# A helical minibinder against ribosomal protein S25

The starting design was an 87-residue minibinder that laid three helices against 40S ribosomal protein S25 from Lotharella. Nothing was assayed: every structure and every effect on binding was a model's prediction.

Target sequence: MVSKKSTRKITNLNTTFSKKISNLSPMIKNDILKEIKLKKVFTSLSISCLLNIKHSIILHIIEKLMFEKHLILIQYSTKEKFYILINPDII

Starting binder: MTKEEKIEKIREKISEIIDERNEEIDELIKESGFKDEEEFLELFSEGPDPPTDAVETYAQLFSRIADELAEIFEEALEELEEEEEES

Here is the predicted structure of the unmutated complex.
């Protein structure tokens, strides 16, 4: 059961100002790419939770990787999306 | 074979194997307690860091599902390599 949800309060507004990837530091971007290469099969939320990085940032990077066709999308169940990295050497 | 054609063949093979294992994957998802995707997605759509308890629950749930999908991906790659050798 979920019993402690301190982040459900909207009083913690400083993280809502996270911007799109264009404002993202290269180190954070590289950390995300490194984790994606290690996992190879992942969800956007699993990367966000593991690295403690705002989910919208992870989604933006995934969108770019999907556009460049480095990922295969497998949608199992109605709303959960699993991404598979086809060739880590290309990234 | 072009890169796009290879990717599409891989996607098709993964879908075939998922269809064969659908009941096993559904049981794994049920055992993990994953029932309300919409609530999970809303928690992480925008806002502050997710709660620690939710992070741990999410990581365990999807780590097990991702492991199964990784096995399916490797199986699909092996079958595609066998088909190339036969042709």

Helix 1 ran along target Ile72, Ile74 and Tyr76, while helix 2 reached target Leu45, Cys49, Thr78 and Lys79. Helix 3 set a hydrophobic face against target Val41, Phe82 and Ile84. Below, residues belong to the binder unless marked as the target's, and each round began from the best design so far, the reference.

## Round 1

Introducing Glu38Asn, Leu43Gln and Asp49Ser lowered predicted affinity. Glu38 had formed a salt bridge with target Lys79, whereas the other two positions had made little or no contact. Removing that charge may have mattered, but the variant could not be placed reliably on the target.

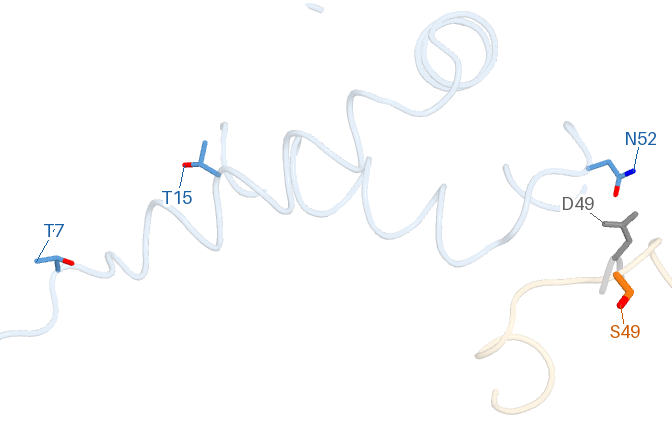
Asp49Ser near target Thr7, Thr15 and Asn52, with the old side chain gray, the new one orange and target residues blue. The close-ups each come from a single predicted structure, whose polar contacts are dashed; a bond that most other predictions lack is treated as absent in the text.

## Round 2

Incorporating Asp67Gln and Ala70Arg was predicted to reduce affinity. Ala70 had rested on target Val41, and Asp67 had lacked a steady partner. With no dependable pose for the variant, the cause remained open.

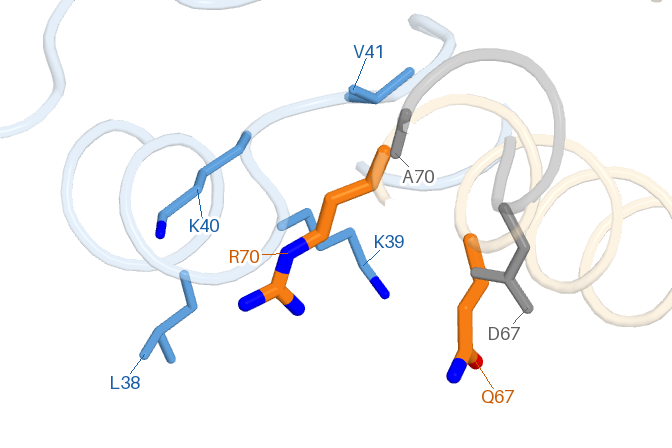
Asp67Gln and Ala70Arg beside target Leu38, Lys39, Lys40 and Val41.

## Round 3

The Ile14Leu, Ser63Asp variant was predicted to bind far more strongly, and became the reference. Leu14 kept the contact with target Ile74. Unlike the unengaged serine, Asp63 formed a salt bridge with target Lys39 and touched target Ser46. The binder shifted, hydrogen-bonding Arg11 to the backbone of target Ile74 and Ser15 to target Gln75. The new charge pair and seating plausibly helped, though neither substitution was tested alone.

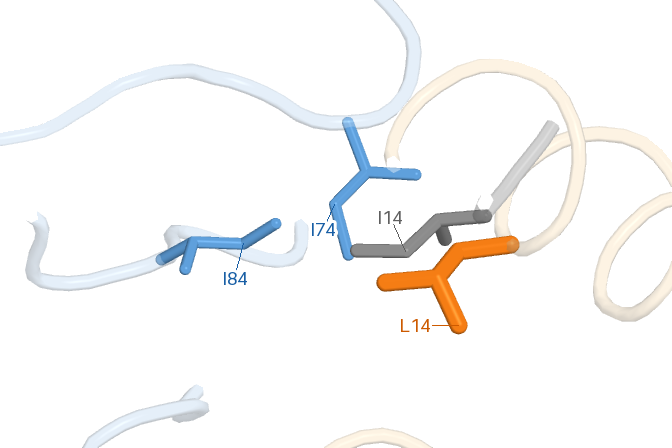
Ile14Leu near target Ile74 and Ile84, with the old binder overlaid on the new pose.

## Round 4

Under Asn22Asp and Ala70Arg, modelled binding was worse. Asp22 only grazed target Lys79, while Arg70 reached target Lys40 as well as Val41. The pose moved, and Asp67 lost a salt bridge to target Lys39 and Ser15 a hydrogen bond to target Gln75, perhaps outweighing those additions.

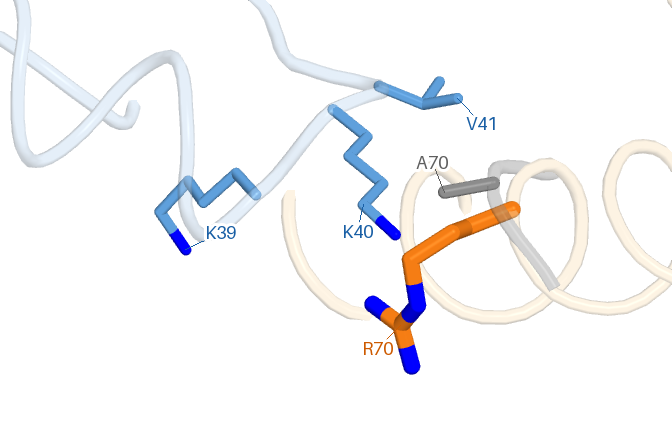
Ala70Arg by target Lys39, Lys40 and Val41, with the old binder overlaid.

## Round 5

Introducing Phe62Met and Ile65Ala sharply lowered predicted affinity. Both positions still touched target Phe82, but the binder shifted and Arg11 lost its bond to the target backbone. Shrinking two neighbouring side chains together may have left that aromatic ring poorly supported.

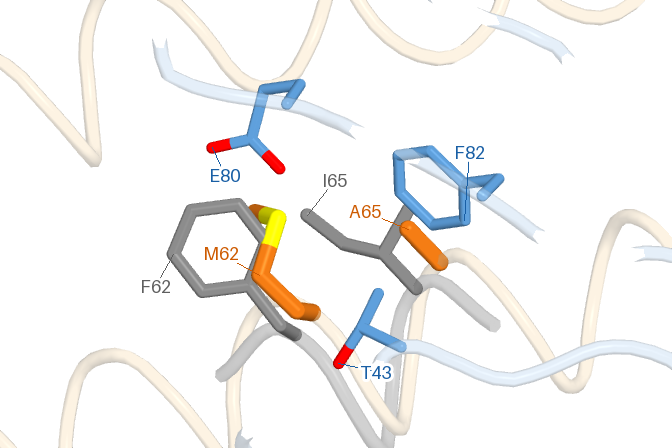
Phe62Met and Ile65Ala against target Thr43, Glu80 and Phe82.

## Round 6

Incorporating Leu41Tyr, Leu69Met and Ala70Arg greatly reduced computed affinity. Tyr41 hydrogen-bonded to target Glu80, which leucine had only brushed. Met69 retained target Val41 and Phe82, and Arg70 added target Lys40. The pose shifted, but these contacts did not explain the loss.

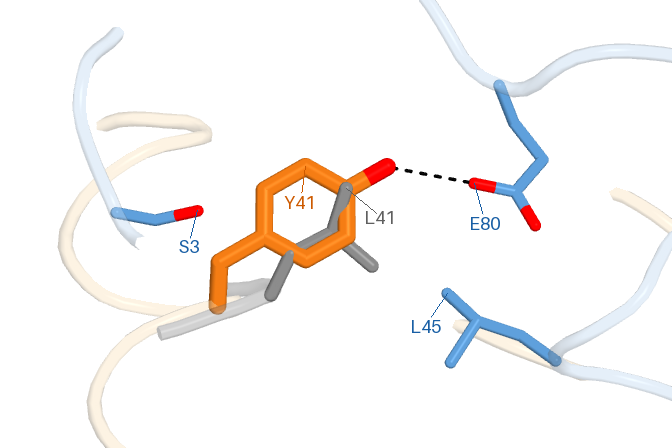
Leu41Tyr near target Ser3, Leu45 and Glu80, with the old binder overlaid.

## Round 7

The Pro51Ile, Leu69Ile variant was predicted to bind far more weakly than the reference. Loop position 51 lost its faint contacts, while Ile69 still met target Val41 and Phe82. A looser loop or altered side-chain branching may have caused the accompanying shift, which broke the hydrogen bonds from Arg11 and Ser15 to target Ile74 and Gln75.

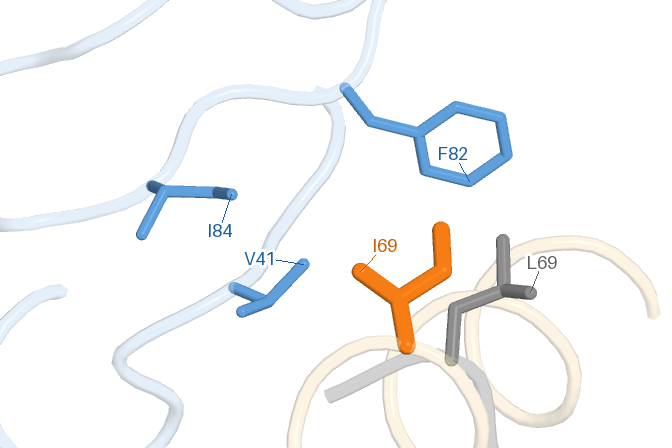
Leu69Ile among target Val41, Phe82 and Ile84, with the old binder overlaid.

## Round 8

Under Glu37Asp, Phe62Met and Ala70Gln, predicted binding was worse. Asp37 stayed on target Lys79 and Gln70 on target Val41, but Met62 traded target Phe82 for Thr43. Ser15 also lost its bonds to target Gln75, a possible contributor.

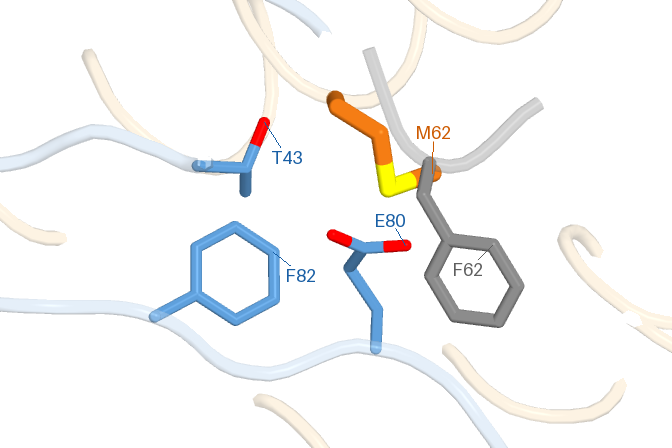
Phe62Met beside target Thr43, Glu80 and Phe82.

## Round 9

Introducing Leu14Ile and Gln60Glu lowered expected affinity steeply. Ile14 touched target Ile84 as well as Ile74, yet helix 1 regained contacts with target Tyr76 and Arg11 let go of target Ile74. Position 60 had no steady contact either way, suggesting that leucine at 14 helped seat the helix, although the added charge could also have mattered.

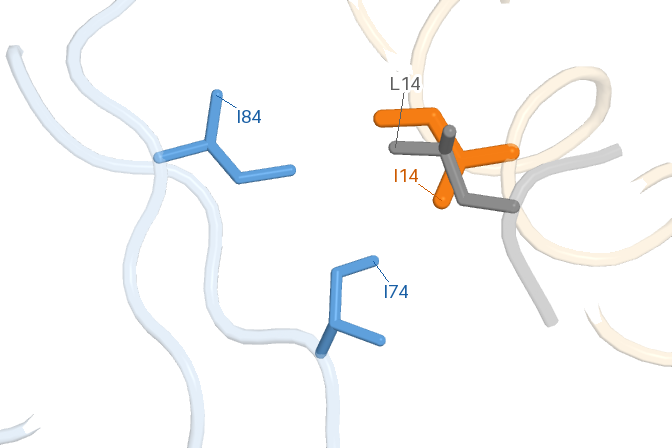
Leu14Ile against target Ile74 and Ile84, with the old binder overlaid.

## Round 10

Incorporating Arg11Lys and Ser15Arg was predicted to reduce affinity greatly. Lys11 preserved the charge and the packing on target Ile72 and Ile74, but not the bond to the target backbone. Arg15 lost serine's bonds to target Gln75, and Asp19 lost its own. This stretch appeared to depend on precise hydrogen-bond geometry.

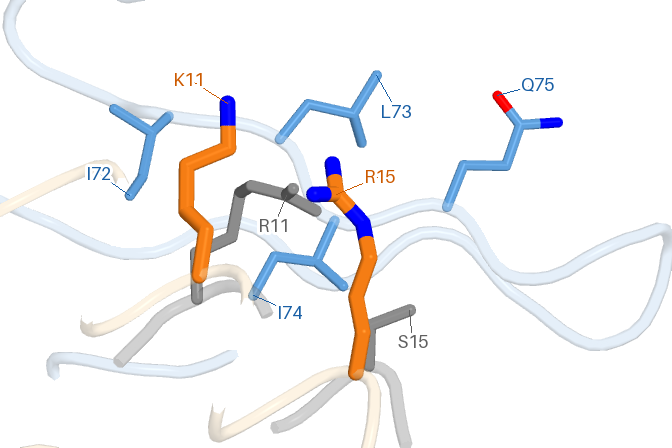
Arg11Lys and Ser15Arg along target Ile72, Leu73, Ile74 and Gln75.

## Round 11

The Phe62Met, Ala70Arg variant was predicted to bind more strongly, and became the reference. Flexible Met62 added target Thr43 while keeping target Glu80 and Phe82. Arg70 spanned target Lys40 and Val41, presumably using its long aliphatic stem. Both substitutions had appeared in weaker variants, so their effects seemed to depend on, or be masked by, their companions.

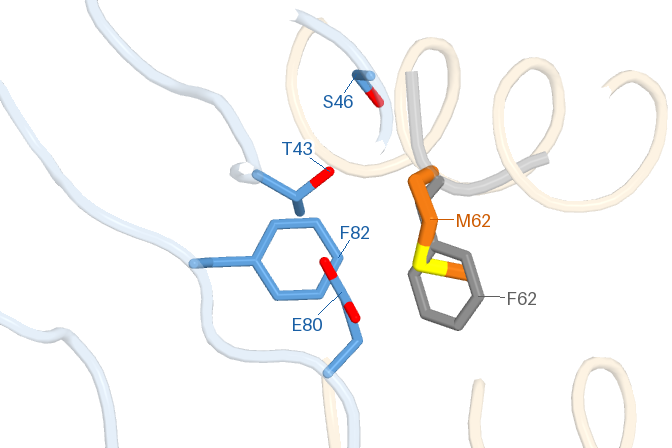
Phe62Met among target Thr43, Ser46, Glu80 and Phe82.

## Round 12

Under Asn22Asp, Phe44Tyr and Ala59Val, modelled binding was better, and all three were carried forward. Asp22 turned a glancing contact with target Lys79 into a salt bridge. Tyr44 left target Leu45 and bonded through its own backbone to target His55. Val59 covered target Leu45, Ser46 and Cys49, where alanine had reached only the last. Charge pairing and fuller packing may both have contributed.

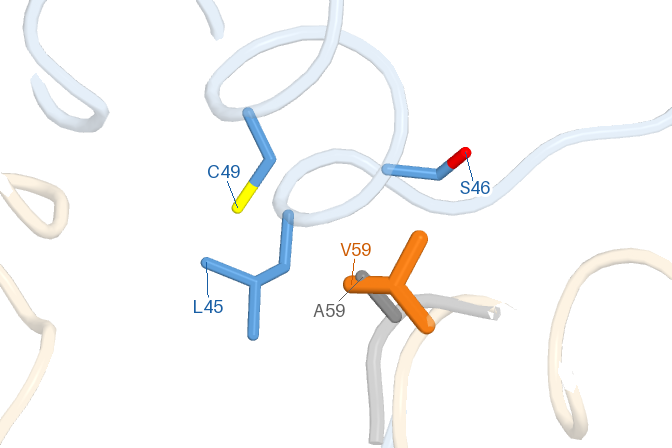
Ala59Val against target Leu45, Ser46 and Cys49.

## Round 13

Introducing Glu37Gly, Leu41Phe and Met62Tyr sharply lowered predicted affinity. Glycine gave up packing on target Lys79 and a bond to the backbone of target Glu80. Phe41 reached target Leu45 and His55, and Tyr62 kept methionine's partners. Two bulky rings and a helix-weakening glycine could explain why the pose moved.

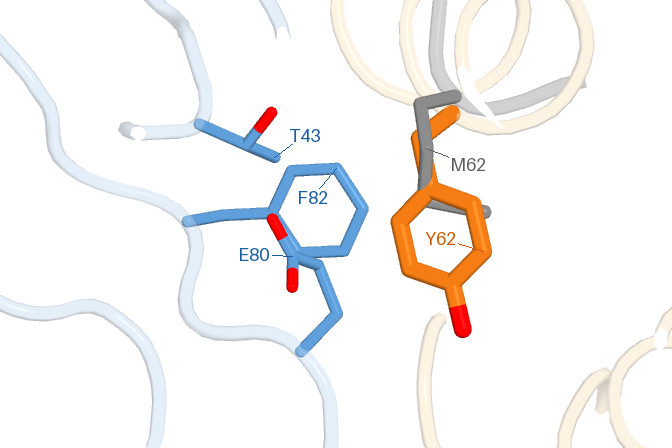
Met62Tyr by target Thr43, Glu80 and Phe82, with the old binder overlaid.

## Round 14

Incorporating Glu37Phe, Tyr58His and Phe73Ile greatly reduced computed affinity. Phe37 lay against the target loop but could not replace glutamate's hydrogen bond. His58 scarcely reached target Leu45 and Glu80, and Ile73 lost target Ile86, suggesting that both were too short to replace the larger rings.

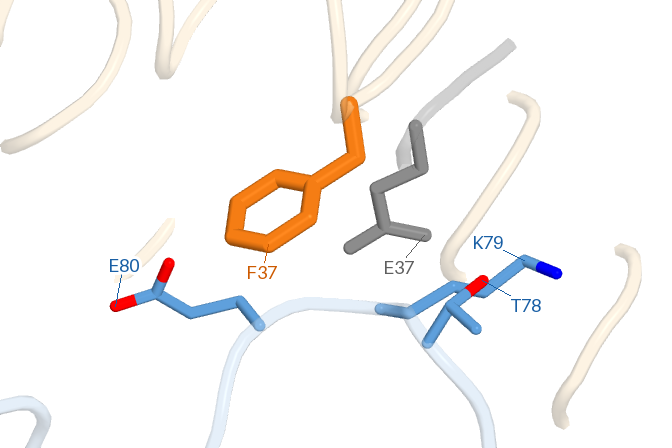
Glu37Phe beside target Thr78, Lys79 and Glu80.

## Round 15

The Val59Ala, Arg70Ala variant was predicted to associate less readily than the reference. Ala59 lost target Ser46 and Ala70 lost target Lys40, while Asp63 stopped hydrogen-bonding to target Ser46. A salt bridge from Asp67 to target Lys39 apparently could not offset the thinner packing.

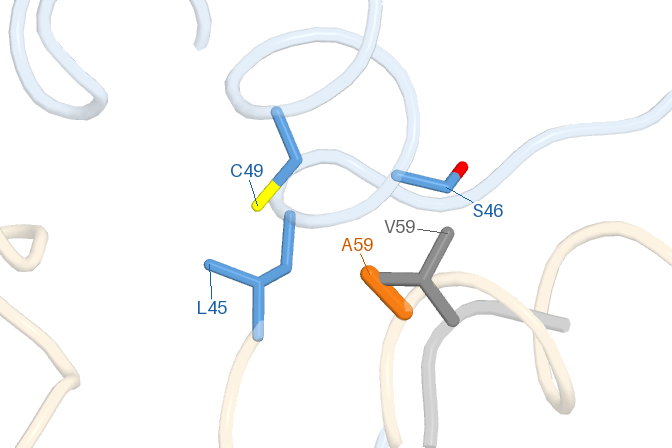
Val59Ala facing target Leu45, Ser46 and Cys49.

## Round 16

Under Arg11Tyr, Val59Phe and Phe73Leu, predicted binding was far worse. Tyr11 lay on target Ile72 and Ile74 without arginine's hydrogen bond, and Leu73 lost target Ile86. Despite its size, Phe59 lost target Ser46, suggesting that fit mattered more than bulk there.

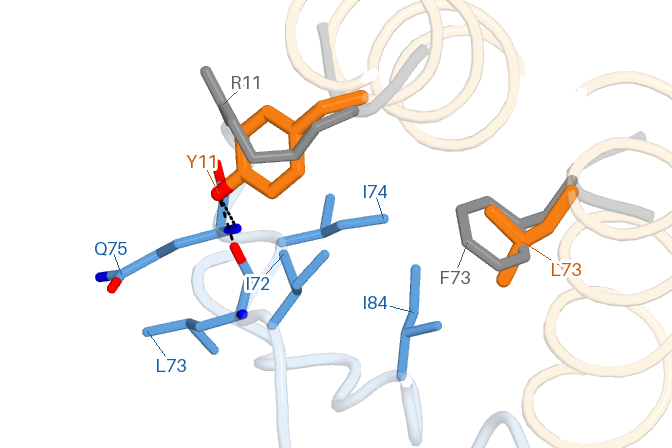
Arg11Tyr and Phe73Leu near target Ile72 to Gln75 and Ile84, with the old binder overlaid.

## Round 17

Introducing Arg21Ala and Phe73Ile lowered expected affinity steeply. Previously unengaged, position 21 now bonded through its backbone to target Tyr76, while Ile73 again missed target Ile86. The binder shifted and Arg11 released target Ile74, so the new contact probably reflected poorer seating.

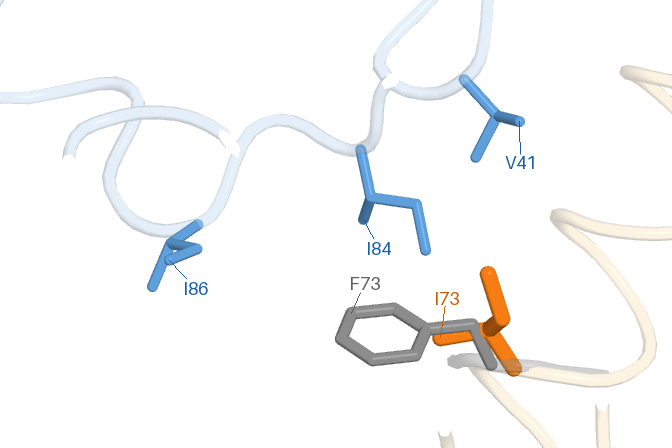
Phe73Ile near target Val41, Ile84 and Ile86.

## Round 18

Incorporating Ile18Pro, Glu46Arg and Leu69Phe was predicted to reduce affinity greatly. Pro18 exchanged packing on target Ile74, Gln75 and Phe82 for a backbone bond to target Tyr76. Phe69 left target Val41 for Ile74 and Tyr76, and Arg46 found no steady partner. Proline may have distorted helix 1, with the larger ring adding to the displacement.

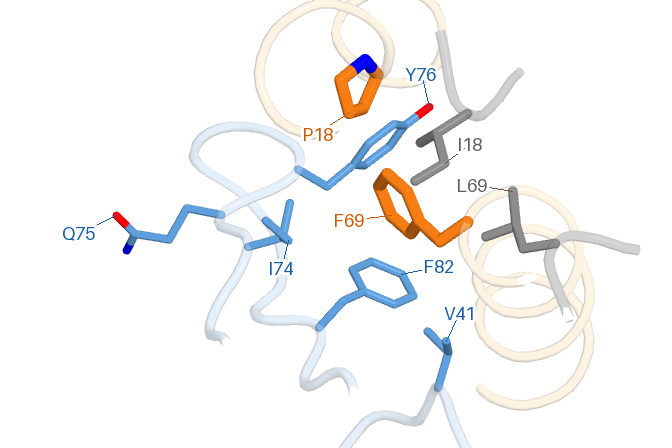
Ile18Pro and Leu69Phe among target Val41, Ile74, Gln75, Tyr76 and Phe82.

## Round 19

The Glu46Asp, Ile65Asn variant was predicted to bind far more weakly than the reference. Asp46 lost only marginal contacts with target Lys54, His55 and Ser56. Asn65 still touched target Phe82, but a polar amide probably suited that ring poorly. The pose shifted, and Arg11 and Ser15 lost their hydrogen bonds.

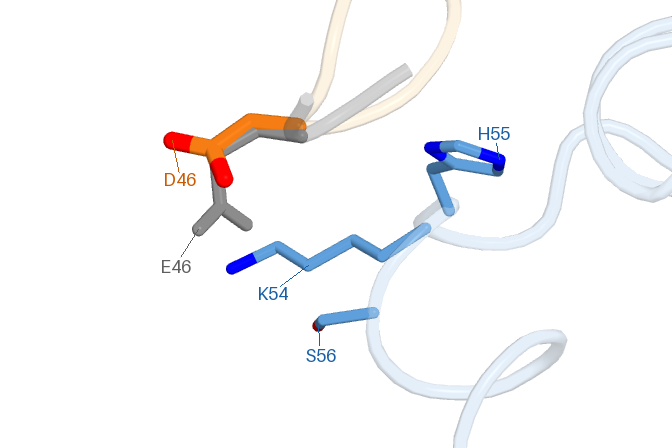
Glu46Asp near target Lys54, His55 and Ser56.

## The final design and what the target wants

The best design came from round 12 and was predicted to bind far better than the start, with a confidently modelled interface. It carried Ile14Leu, Asn22Asp, Phe44Tyr, Ala59Val, Phe62Met, Ser63Asp and Ala70Arg.

Final binder: MTKEEKIEKIREKLSEIIDERDEEIDELIKESGFKDEEEFLELYSEGPDPPTDAVETYVQLMDRIADELREIFEEALEELEEEEEES

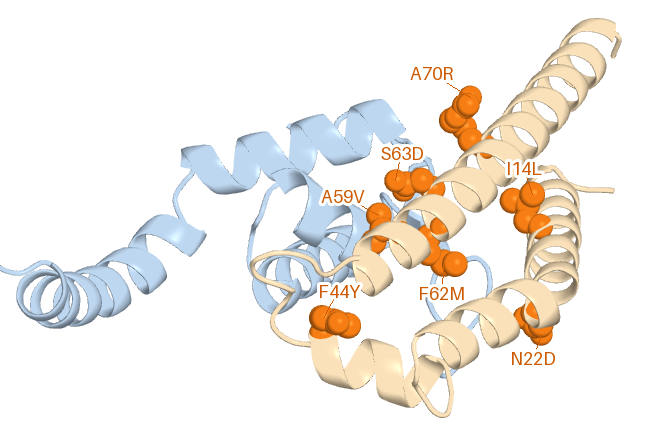
The final complex, with the target pale blue, the binder pale orange and side chains that differ from the start as orange spheres.

Because substitutions always came in groups, preferences at single positions remained inferences. The predictions favored a closely fitted hydrophobic face on helix 3: Tyr58 and compact Val59 at target Leu45, flexible Met62 with aliphatic Ile65 and Leu69 around target Phe82, a long Arg70 over target Lys40 and Val41, and aromatic Phe73 across target Ile84 and Ile86. Around that face they favored acids, with Asp63 at target Lys39, Asp22 at target Lys79 and Glu37 at the backbone of target Glu80.

On helix 1, the predictions favored Leu14 and Ile18 against target Ile74, Arg11 bonded to that residue's backbone, and small, polar Ser15 bonded to target Gln75. They disfavored variants with a small or polar residue at 65, an aliphatic one at 73, a replacement for Leu69, or glycine or proline at helical contact positions. Above all, they favored preserving the hydrogen bonds of helix 1, whose loss accompanied most of the large predicted drops even when new contacts formed elsewhere.